# Side-chain changes in a minibinder for a putative pre-16S rRNA nuclease

The target is a putative pre-16S rRNA nuclease from Alphaproteobacteria, or possibly one domain of it.

Target sequence: MRRIGMIEVVGRSMDIFSDPTRFRRALGDRGSLLAIDVSKRRLGLAGTDPERRLVTPLVTLWRGRWQADMERLALVVRRREVGGFVVGWPLNMDGSEGVQAERARAFATGLVETFGMPVLLQDERLTTFAVEEAIREGRLPKPKRRSAPLDHYAAAVILEDALRAISEAPVPDPALPGPA

Starting binder, 72 residues: MSEEELIRELEEIMEAVEEGGDLKELFKKAAKLFREFENNGEKFTQAAAAAFNDVSLFALGEPDFYQLLDRD

Structure prediction before any mutation:
């Protein structure tokens, strides 16, 4: 396998962000965002429209081999015109990275290596509370039974939080490409 | 239902999609199989997970599909 070593290495390290302002500056002027809630066995997906205004919970996928999972994500990327990712970042309450947060970072690294797009690691410390609140307020469907998966709803909340944080970032210089 | 039967039905949905089948009826069939997989998915192999993921991607972003999953 032939490597595009220098670009791939530099792109990988410079394409993973924890700062929404830097993430927003790395995004192109078009393309939806795809949020991923990463767990040991499942991937919860949520996406935006290309103008990044509306969040839709999408699907929950069951993790298999890495290459197969990336091929499936590539279909989503193409179908929804994805220009960047948001990966949930389940930090410990003190802000440190535990095992789950390290798994999320490793997944984000693989996304950069696979797609070459910016990835935001989005703090999840309050996501469970936000999902419950969204259900109470009618913004997300209430599960009828315990069998309904919540992974893509968690991804949707993560993405809503990321969009809010991005909208609070300083407006880019008008001479630069950006969303309308 | 057996894992082999579940995989076969999931694959038949994807074949019907390629042949231009009735999407509304295919979504209903998929929703029933999704509930079966969700209830028992930890016991199925990666082959069933792969077939399930393919149908999930077909249903991707369809609001009516998730309403069907929540029925009963």
């Amino acid at each position: 396998m032939r490597r595009i070593g220098m670009i791939e290495v530099v792109g990988r390290s410079m394409d993973i962000f924890s700062d929404p302002t830097r993430f927003r500056r790395a995004l192109g002027d078009r393309g939806s965002l795809l949020a991923i809630d990463v767990s040991k066995r499942r991937l919860g997906l949520a996406g935006t429209d290309p103008e990044r205004r509306l969040v839709t919970p999408l699907v929950t996928l069951w993790r298999g081999r890495w290459q197969a999972d990336m091929e499936r994500l590539a279909l989503v990327v193409r179908r929804r015109e994805v220009g960047g990712f948001v990966v949930g970042w389940p930090l410990n309450m003190d802000g440190s990275e535990g095992v789950q947060a390290e798994r999320a970072r490793a997944f984000a690294t693989g996304l950069v290596e696979t797609f070459g797009m910016p990835v935001l690691l989005q703090d999840e410390r309050l996501t469970t509370f936000a999902v419950e609140e969204a259900i109470r307020e009618g913004r997300l469907p209430k599960p009828k039974r315990r069998s309904a998966p919540l992974d893509h709803y968690a991804a949707a909340v993560i993405l809503e939080d990321a969009l809010r944080a991005i909208s609070e970032a300083p407006v880019p210089d008008p001479a630069l490409p950006g969303p309308a | 239902m057996s894992e082999e039967e579940l995989i076969r039905e999931l694959e038949e949905i994807m074949e019907a999609v390629e042949e231009g089948g009735d999407l509304k009826e295919l979504f209903k069939k998929a929703a029933k199989l999704f509930r079966e997989f969700e209830n028992n998915g930890e016991k199925f192999t990666q082959a069933a997970a792969a077939a399930f993921n393919d149908v999930s991607l077909f249903a991707l972003g369809e609001p009516d599909f998730y309403q069907l999953l929540d029925r009963d």

The target's site comprises a strand (P57–W62), a helix bearing R72 and R79, and a loop (P141–P149). Every structure and binding effect described here is computed, not measured. Below, residues belong to the binder unless marked as the target's, and the starting binder is the first lead.

## Step 1

N53, in helix 3, rests against target L61 and R72 and hydrogen-bonds to target W62's backbone; loop residue E42 grazes target R41. Does E42Y/N53A improve complementarity at the interface?

Result: No, predicted binding worsens greatly. The variant cannot be placed reliably. Alanine cannot make N53's hydrogen bond, a plausible cause, though Y42 may contribute.

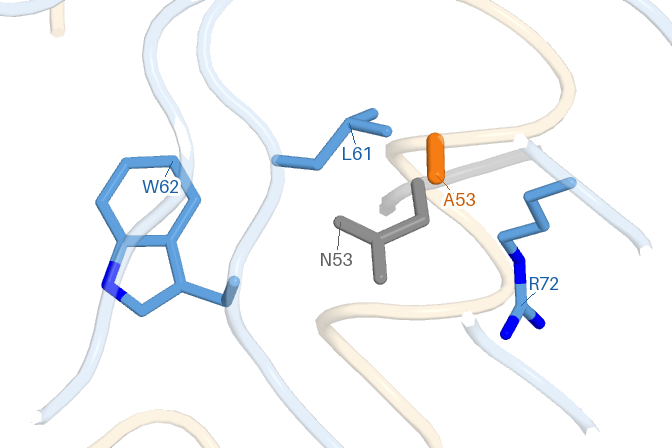
N53A overlaid on the earlier pose near target L61, W62 and R72, with the old side chain gray, the new orange and target residues blue. The close-ups each come from a single predicted structure, whose polar contacts are dashed; the discussion ignores those that don't recur across predictions.

## Step 2

F37, in helix 2, lies against target W62, and Q46, in helix 3, brushes target G64. Suppose F37L/Q46M is introduced: what happens to binding?

Result: It probably weakens. No dependable binding geometry emerges. Leucine may fit the target's tryptophan less well than a flat ring does, but neither change is tested alone.

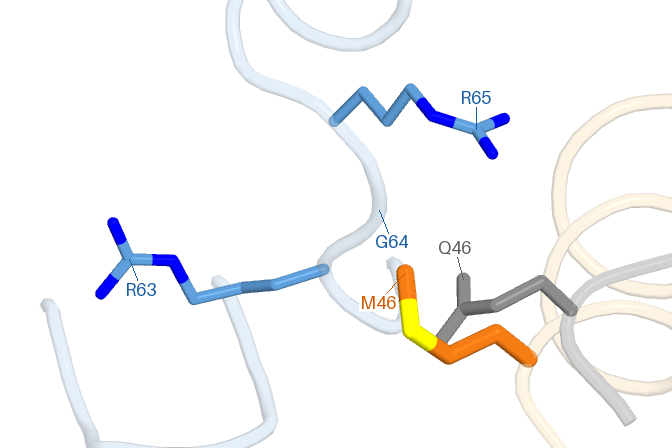
Q46M beside target R63, G64 and R65.

## Step 3

F37Y/E42Q adds a hydroxyl to the ring touching target W62 and removes a charge near target R41. Which direction does binding move?

Result: Downward, by prediction. The binder's placement is uncertain. The hydroxyl may be awkward to bury, or glutamine may give up a weak attraction to the arginine.

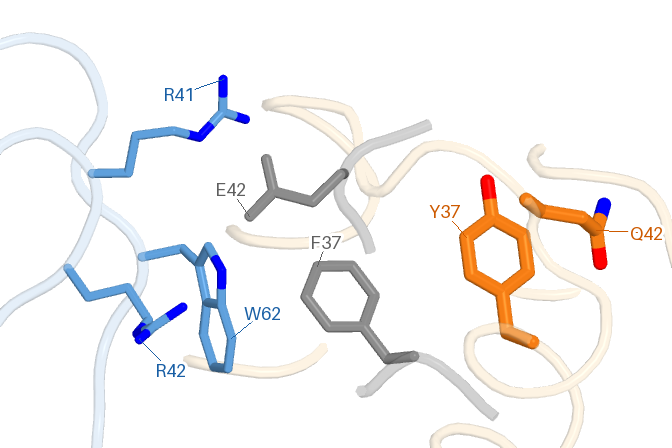
F37Y/E42Q overlaid on the earlier pose near target R41, R42 and W62.

## Step 4

Q46 grazes target G64, while D70, in helix 4, skims target P141, K144 and A148. Is Q46H/D70A expected to enhance or reduce affinity?

Result: It is expected to reduce it. There is no trustworthy model of the complex, and the faint original contacts do not explain the loss.

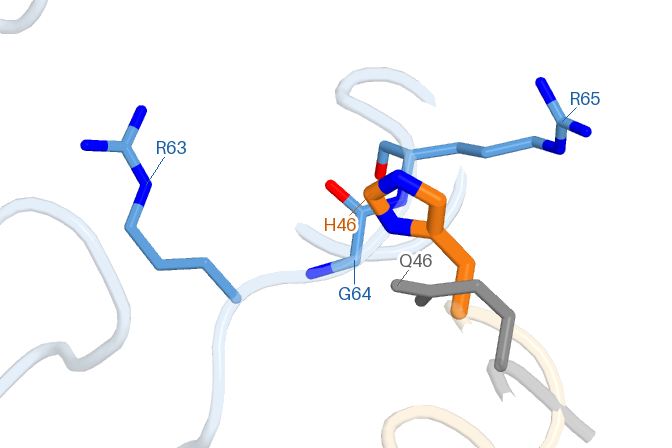
Q46H beside target R63, G64 and R65.

## Step 5

F27, in helix 2, has no lasting target contact, and D70 only skims the target's loop. Does F27A/D70F improve the fit?

Result: Yes, predicted binding improves, and this becomes the current lead. F70 settles against target V59, while Y66 loses its packing with target V59 and H152. Covering the strand's valine with a nonpolar ring may help, although A27, still out of contact, could act indirectly.

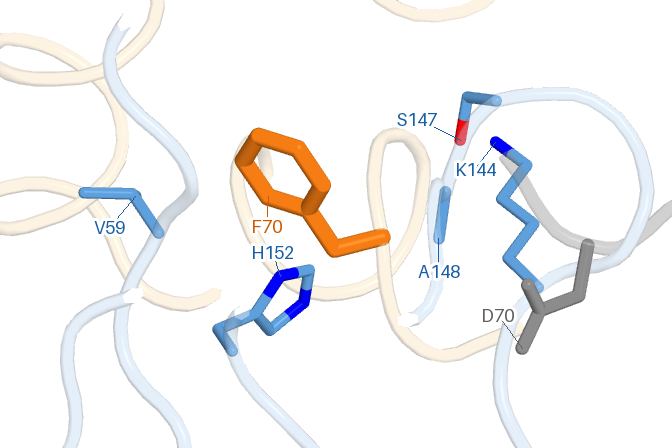
D70F near target V59, K144 and H152, with the old binder overlaid on the new pose.

## Step 6

In helix 3, A50 just reaches target R72, and L57 nestles against target L61 and R72. What would A50T/L57K do to binding?

Result: It would probably weaken sharply. No reliable pose is found. Lysine may be repelled by the arginine and suit the leucine poorly; branched threonine may also strain the helix.

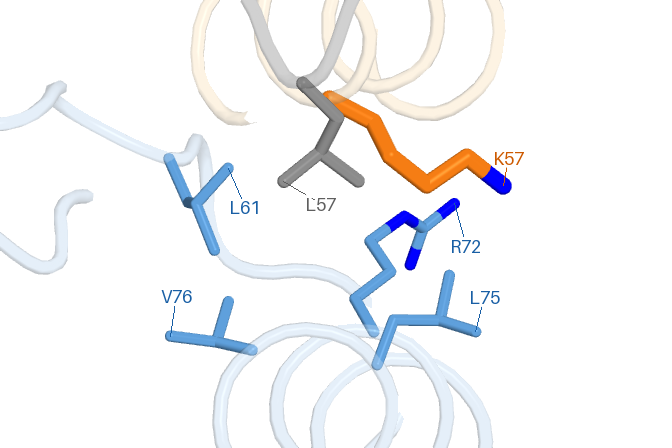
L57K among target L61, R72, L75 and V76.

## Step 7

A31, in helix 2, makes no consistent target contact, while F37 leans on target W62. Which way does binding move with A31L/F37D?

Result: Steeply downward in the prediction. The binding geometry is unresolved, but a small charged aspartate seems a poor cover for tryptophan. All three F37 replacements lose, suggesting a preference for phenylalanine, though each comes with a second change.

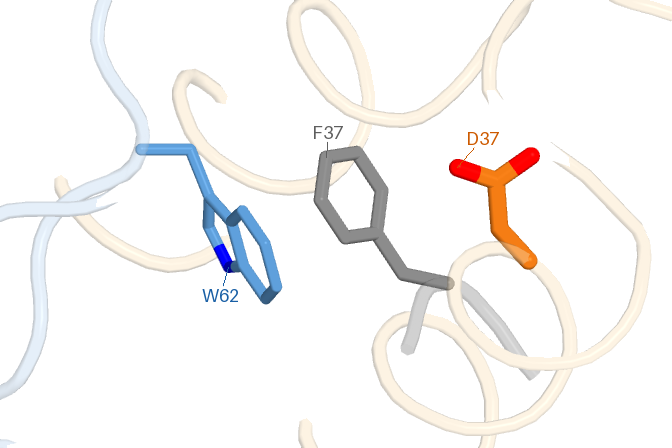
F37D overlaid on the earlier pose beside target W62.

## Step 8

A50 lightly touches target R72, and R71, in the binder's tail, has no stable partner on the target. Is A50N/R71Y expected to be affinity-enhancing or affinity-reducing?

Result: It is expected to be strongly enhancing, and becomes the current lead. N50 hydrogen-bonds to target R72, and Y71 lies along target P141, K142 and P143. New hydrogen bonds also join E38 to target S147 and L69's backbone to target R145. Both changes plausibly help: asparagine offers arginine an acceptor, and tyrosine replaces a positive charge near a basic loop with a ring suited to its prolines.

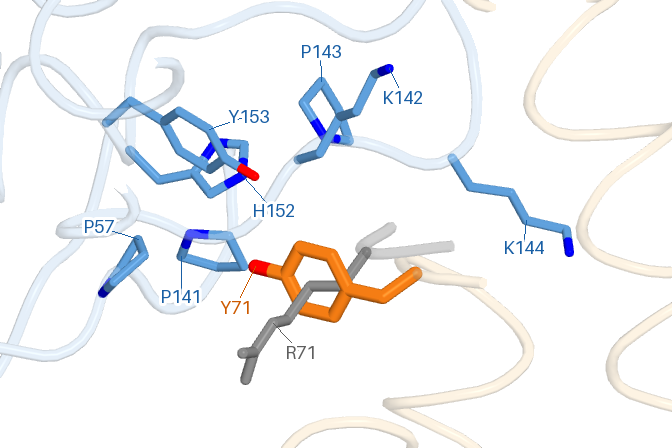
R71Y near target P141, K142, P143 and Y153.

## Step 9

E38, in helix 2, forms a salt bridge with target R145, hydrogen-bonds to target S147 and contacts target A148 and P149. L69, in helix 4, bonds through its backbone to target R145. Does E38Q/L69D improve complementarity?

Result: No, modelled binding is far worse. Q38 retains only target P149, D69 trades its backbone bond for a salt bridge with target K144, and F70 leaves target V59. The new ion pair apparently cannot replace the lost network.

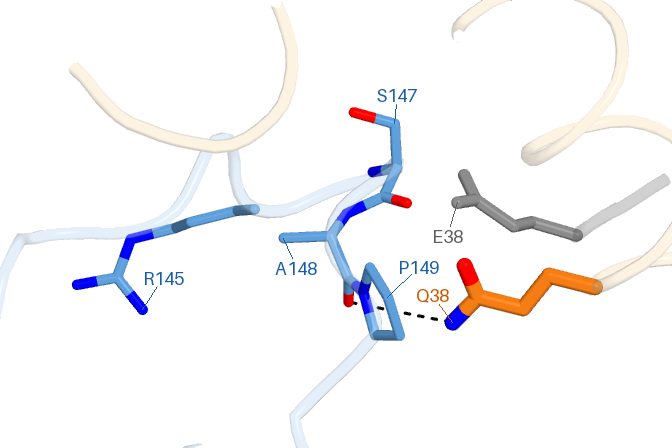
E38Q beside target R145, S147, A148 and P149.

## Step 10

L57 contacts target L61 and R72. Y66, in helix 4, rests on target L58 and hydrogen-bonds to the backbone of target P57 and L58. Suppose L57M/Y66E is introduced: how does binding respond?

Result: It likely weakens greatly. M57 additionally reaches target L75 and V76, but E66 scarcely meets the strand. Losing tyrosine's ring and hydrogen bonds probably outweighs any benefit from methionine's reach.

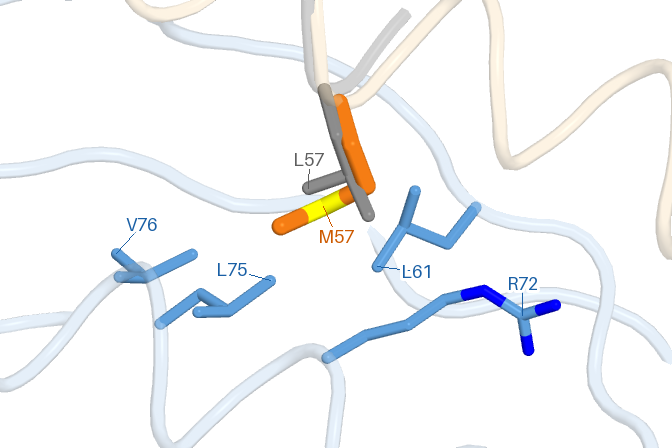
L57M among target L61, R72, L75 and V76.

## Step 11

E38 holds target R145 and S147, while L60, in helix 3, covers target L58 and V59. Where does E38H/L60V take binding?

Result: Far downward, as computed. H38 keeps only target P149, and the shorter V60 only target V59. L69's backbone bond disappears, and R35 sits close to the like-charged target R145. Together with step 9, this suggests that the loop favors a negative charge at binder position 38.

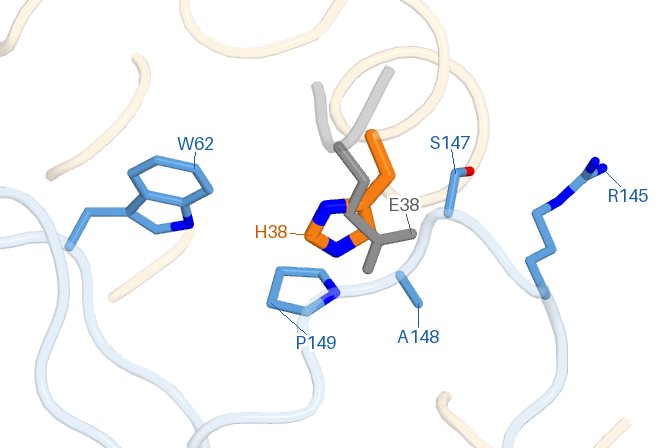
E38H near target W62, R145, S147 and P149.

## Step 12

R35, in helix 2, brushes target R145 and S147; F52, in helix 3, presses against target W62. Should R35S/F52I raise or lower affinity?

Result: It is expected to raise it, giving a new current lead. S35 and I52 touch those same partners only lightly. F34 now meets target R145, and Y71 gains target Y153 while releasing target K142 and P143. Removing a positive charge beside target R145 may ease repulsion, though the two changes cannot be separated.

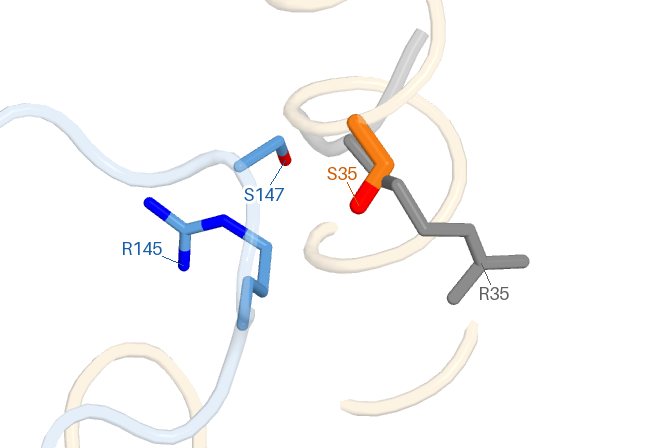
R35S beside target R145 and S147.

## Step 13

G61, in helix 3, grazes target R79, and the terminal D72 shares a backbone hydrogen bond with target K142. Does G61N/D72H make a better interface?

Result: No, predicted binding is about the same, and the current lead stays. N61 hydrogen-bonds to target R79. H72 keeps the backbone bond, contacts target K142 and K144, and bonds to target P143's backbone. These additions may only repay the cost of displacing water.

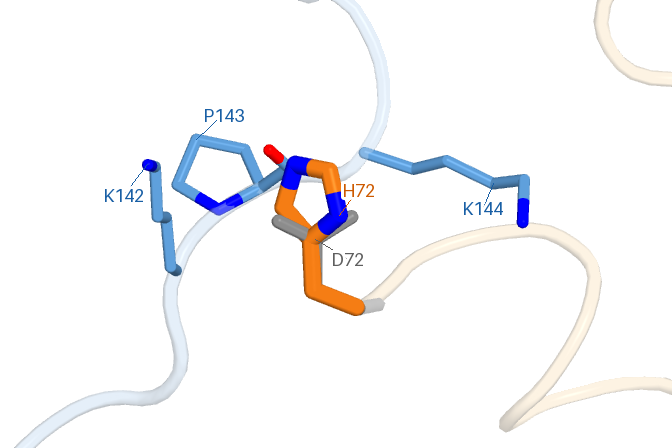
D72H beside target K142, P143 and K144.

## Step 14

F34, in helix 2, lies against target R145, and Y71 against target P141 and Y153. If F34W/Y71W were introduced, what would binding do?

Result: It would probably weaken. W34 merely brushes target A148, W71 keeps only target P141, and L69's backbone bond is lost. The larger rings may fit the loop poorly.

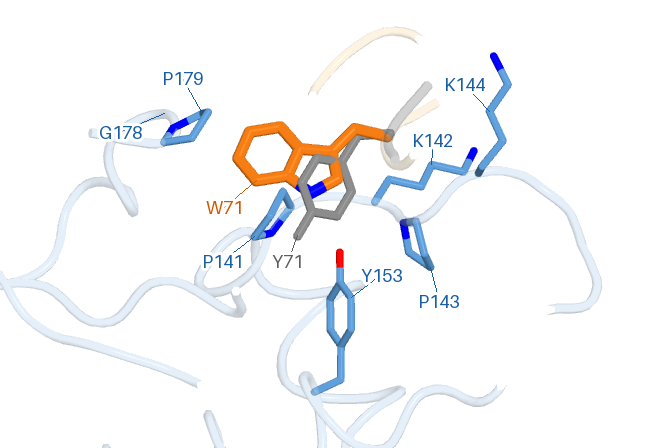
Y71W near target P141, K142, P143 and Y153.

## Step 15

S56, in helix 3, touches target V59, and L69's backbone bonds to target R145. In which direction does S56A/L69F shift binding?

Result: Sharply downward, according to the prediction. A56 and F69 preserve both interactions, so the contacts leave this loss unexplained.

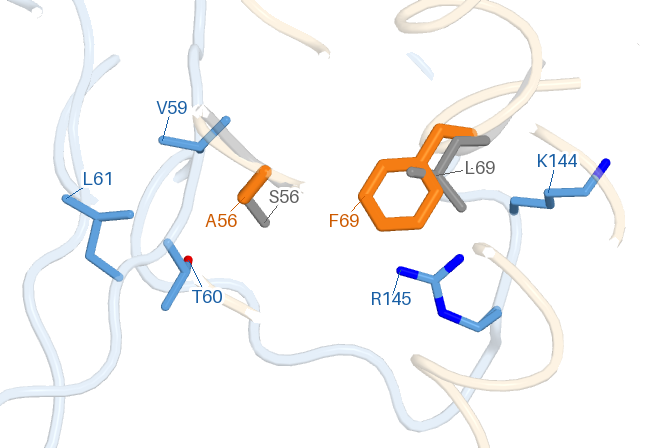
S56A/L69F with target V59, T60, L61, K144 and R145.

## Step 16

Neither I13, in helix 1, nor loop residue G41 consistently contacts the target. Is I13V/G41E expected to enhance or reduce affinity?

Result: It is expected to do neither, and is not carried forward. V13 stays out of contact, while E41 forms a salt bridge with target R41 and hydrogen-bonds to target W62. N53 loses packing against that tryptophan, which, with the loss of glycine's flexibility, may offset the gains.

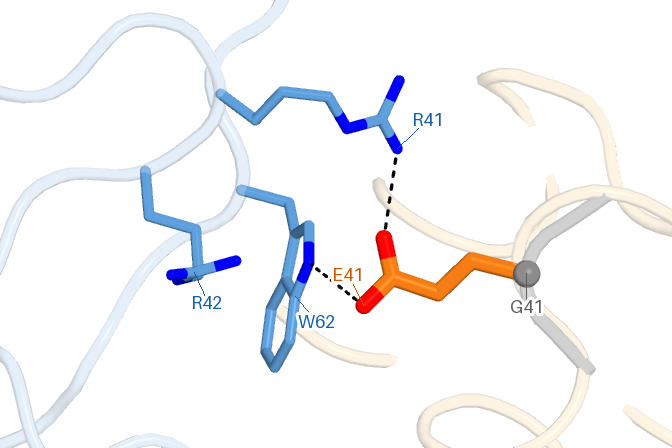
G41E beside target R41, R42 and W62.

## Which design ranks highest?

The step 12 design does, with predicted binding far better than the start's. It carries F27A/R35S/A50N/F52I/D70F/R71Y.

Final sequence: MSEEELIRELEEIMEAVEEGGDLKELAKKAAKLFSEFENNGEKFTQAAANAINDVSLFALGEPDFYQLLFYD

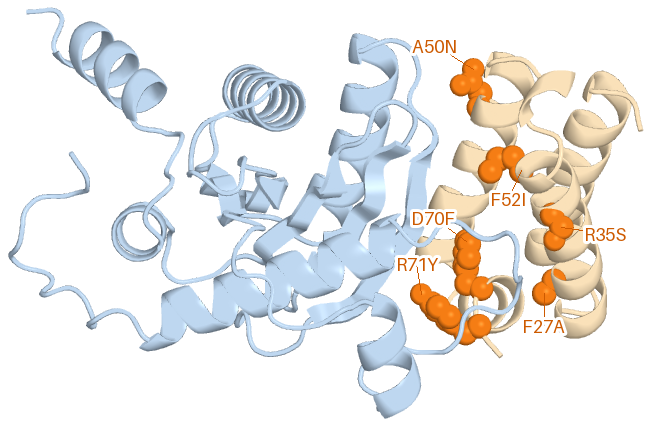
The final complex, with the target pale blue, the binder pale orange and side chains differing from the start as orange spheres.

## What does this target want from a binder?

Along the target's strand, the predictions favor nonpolar cover: F37 on target W62, L57 on target L61, and L60 and F70 on target V59. N53 and Y66 add hydrogen bonds to the strand's backbone, and N50 supplies an acceptor for target R72.

At the target's basic loop, they favor acidic E38, moderately sized rings in F34 and Y71, and small, neutral S35, with the backbone of binder residues 68–70 and 72 bonding to the loop.

They argue against charge at binder positions 37, 57 and 66, neutralizing E38, shortening N53 or L60, enlarging both loop-facing rings, and replacing S56 and L69. Because every step pairs two changes, these preferences remain inferences, and extra contacts alone do not ensure better predicted binding.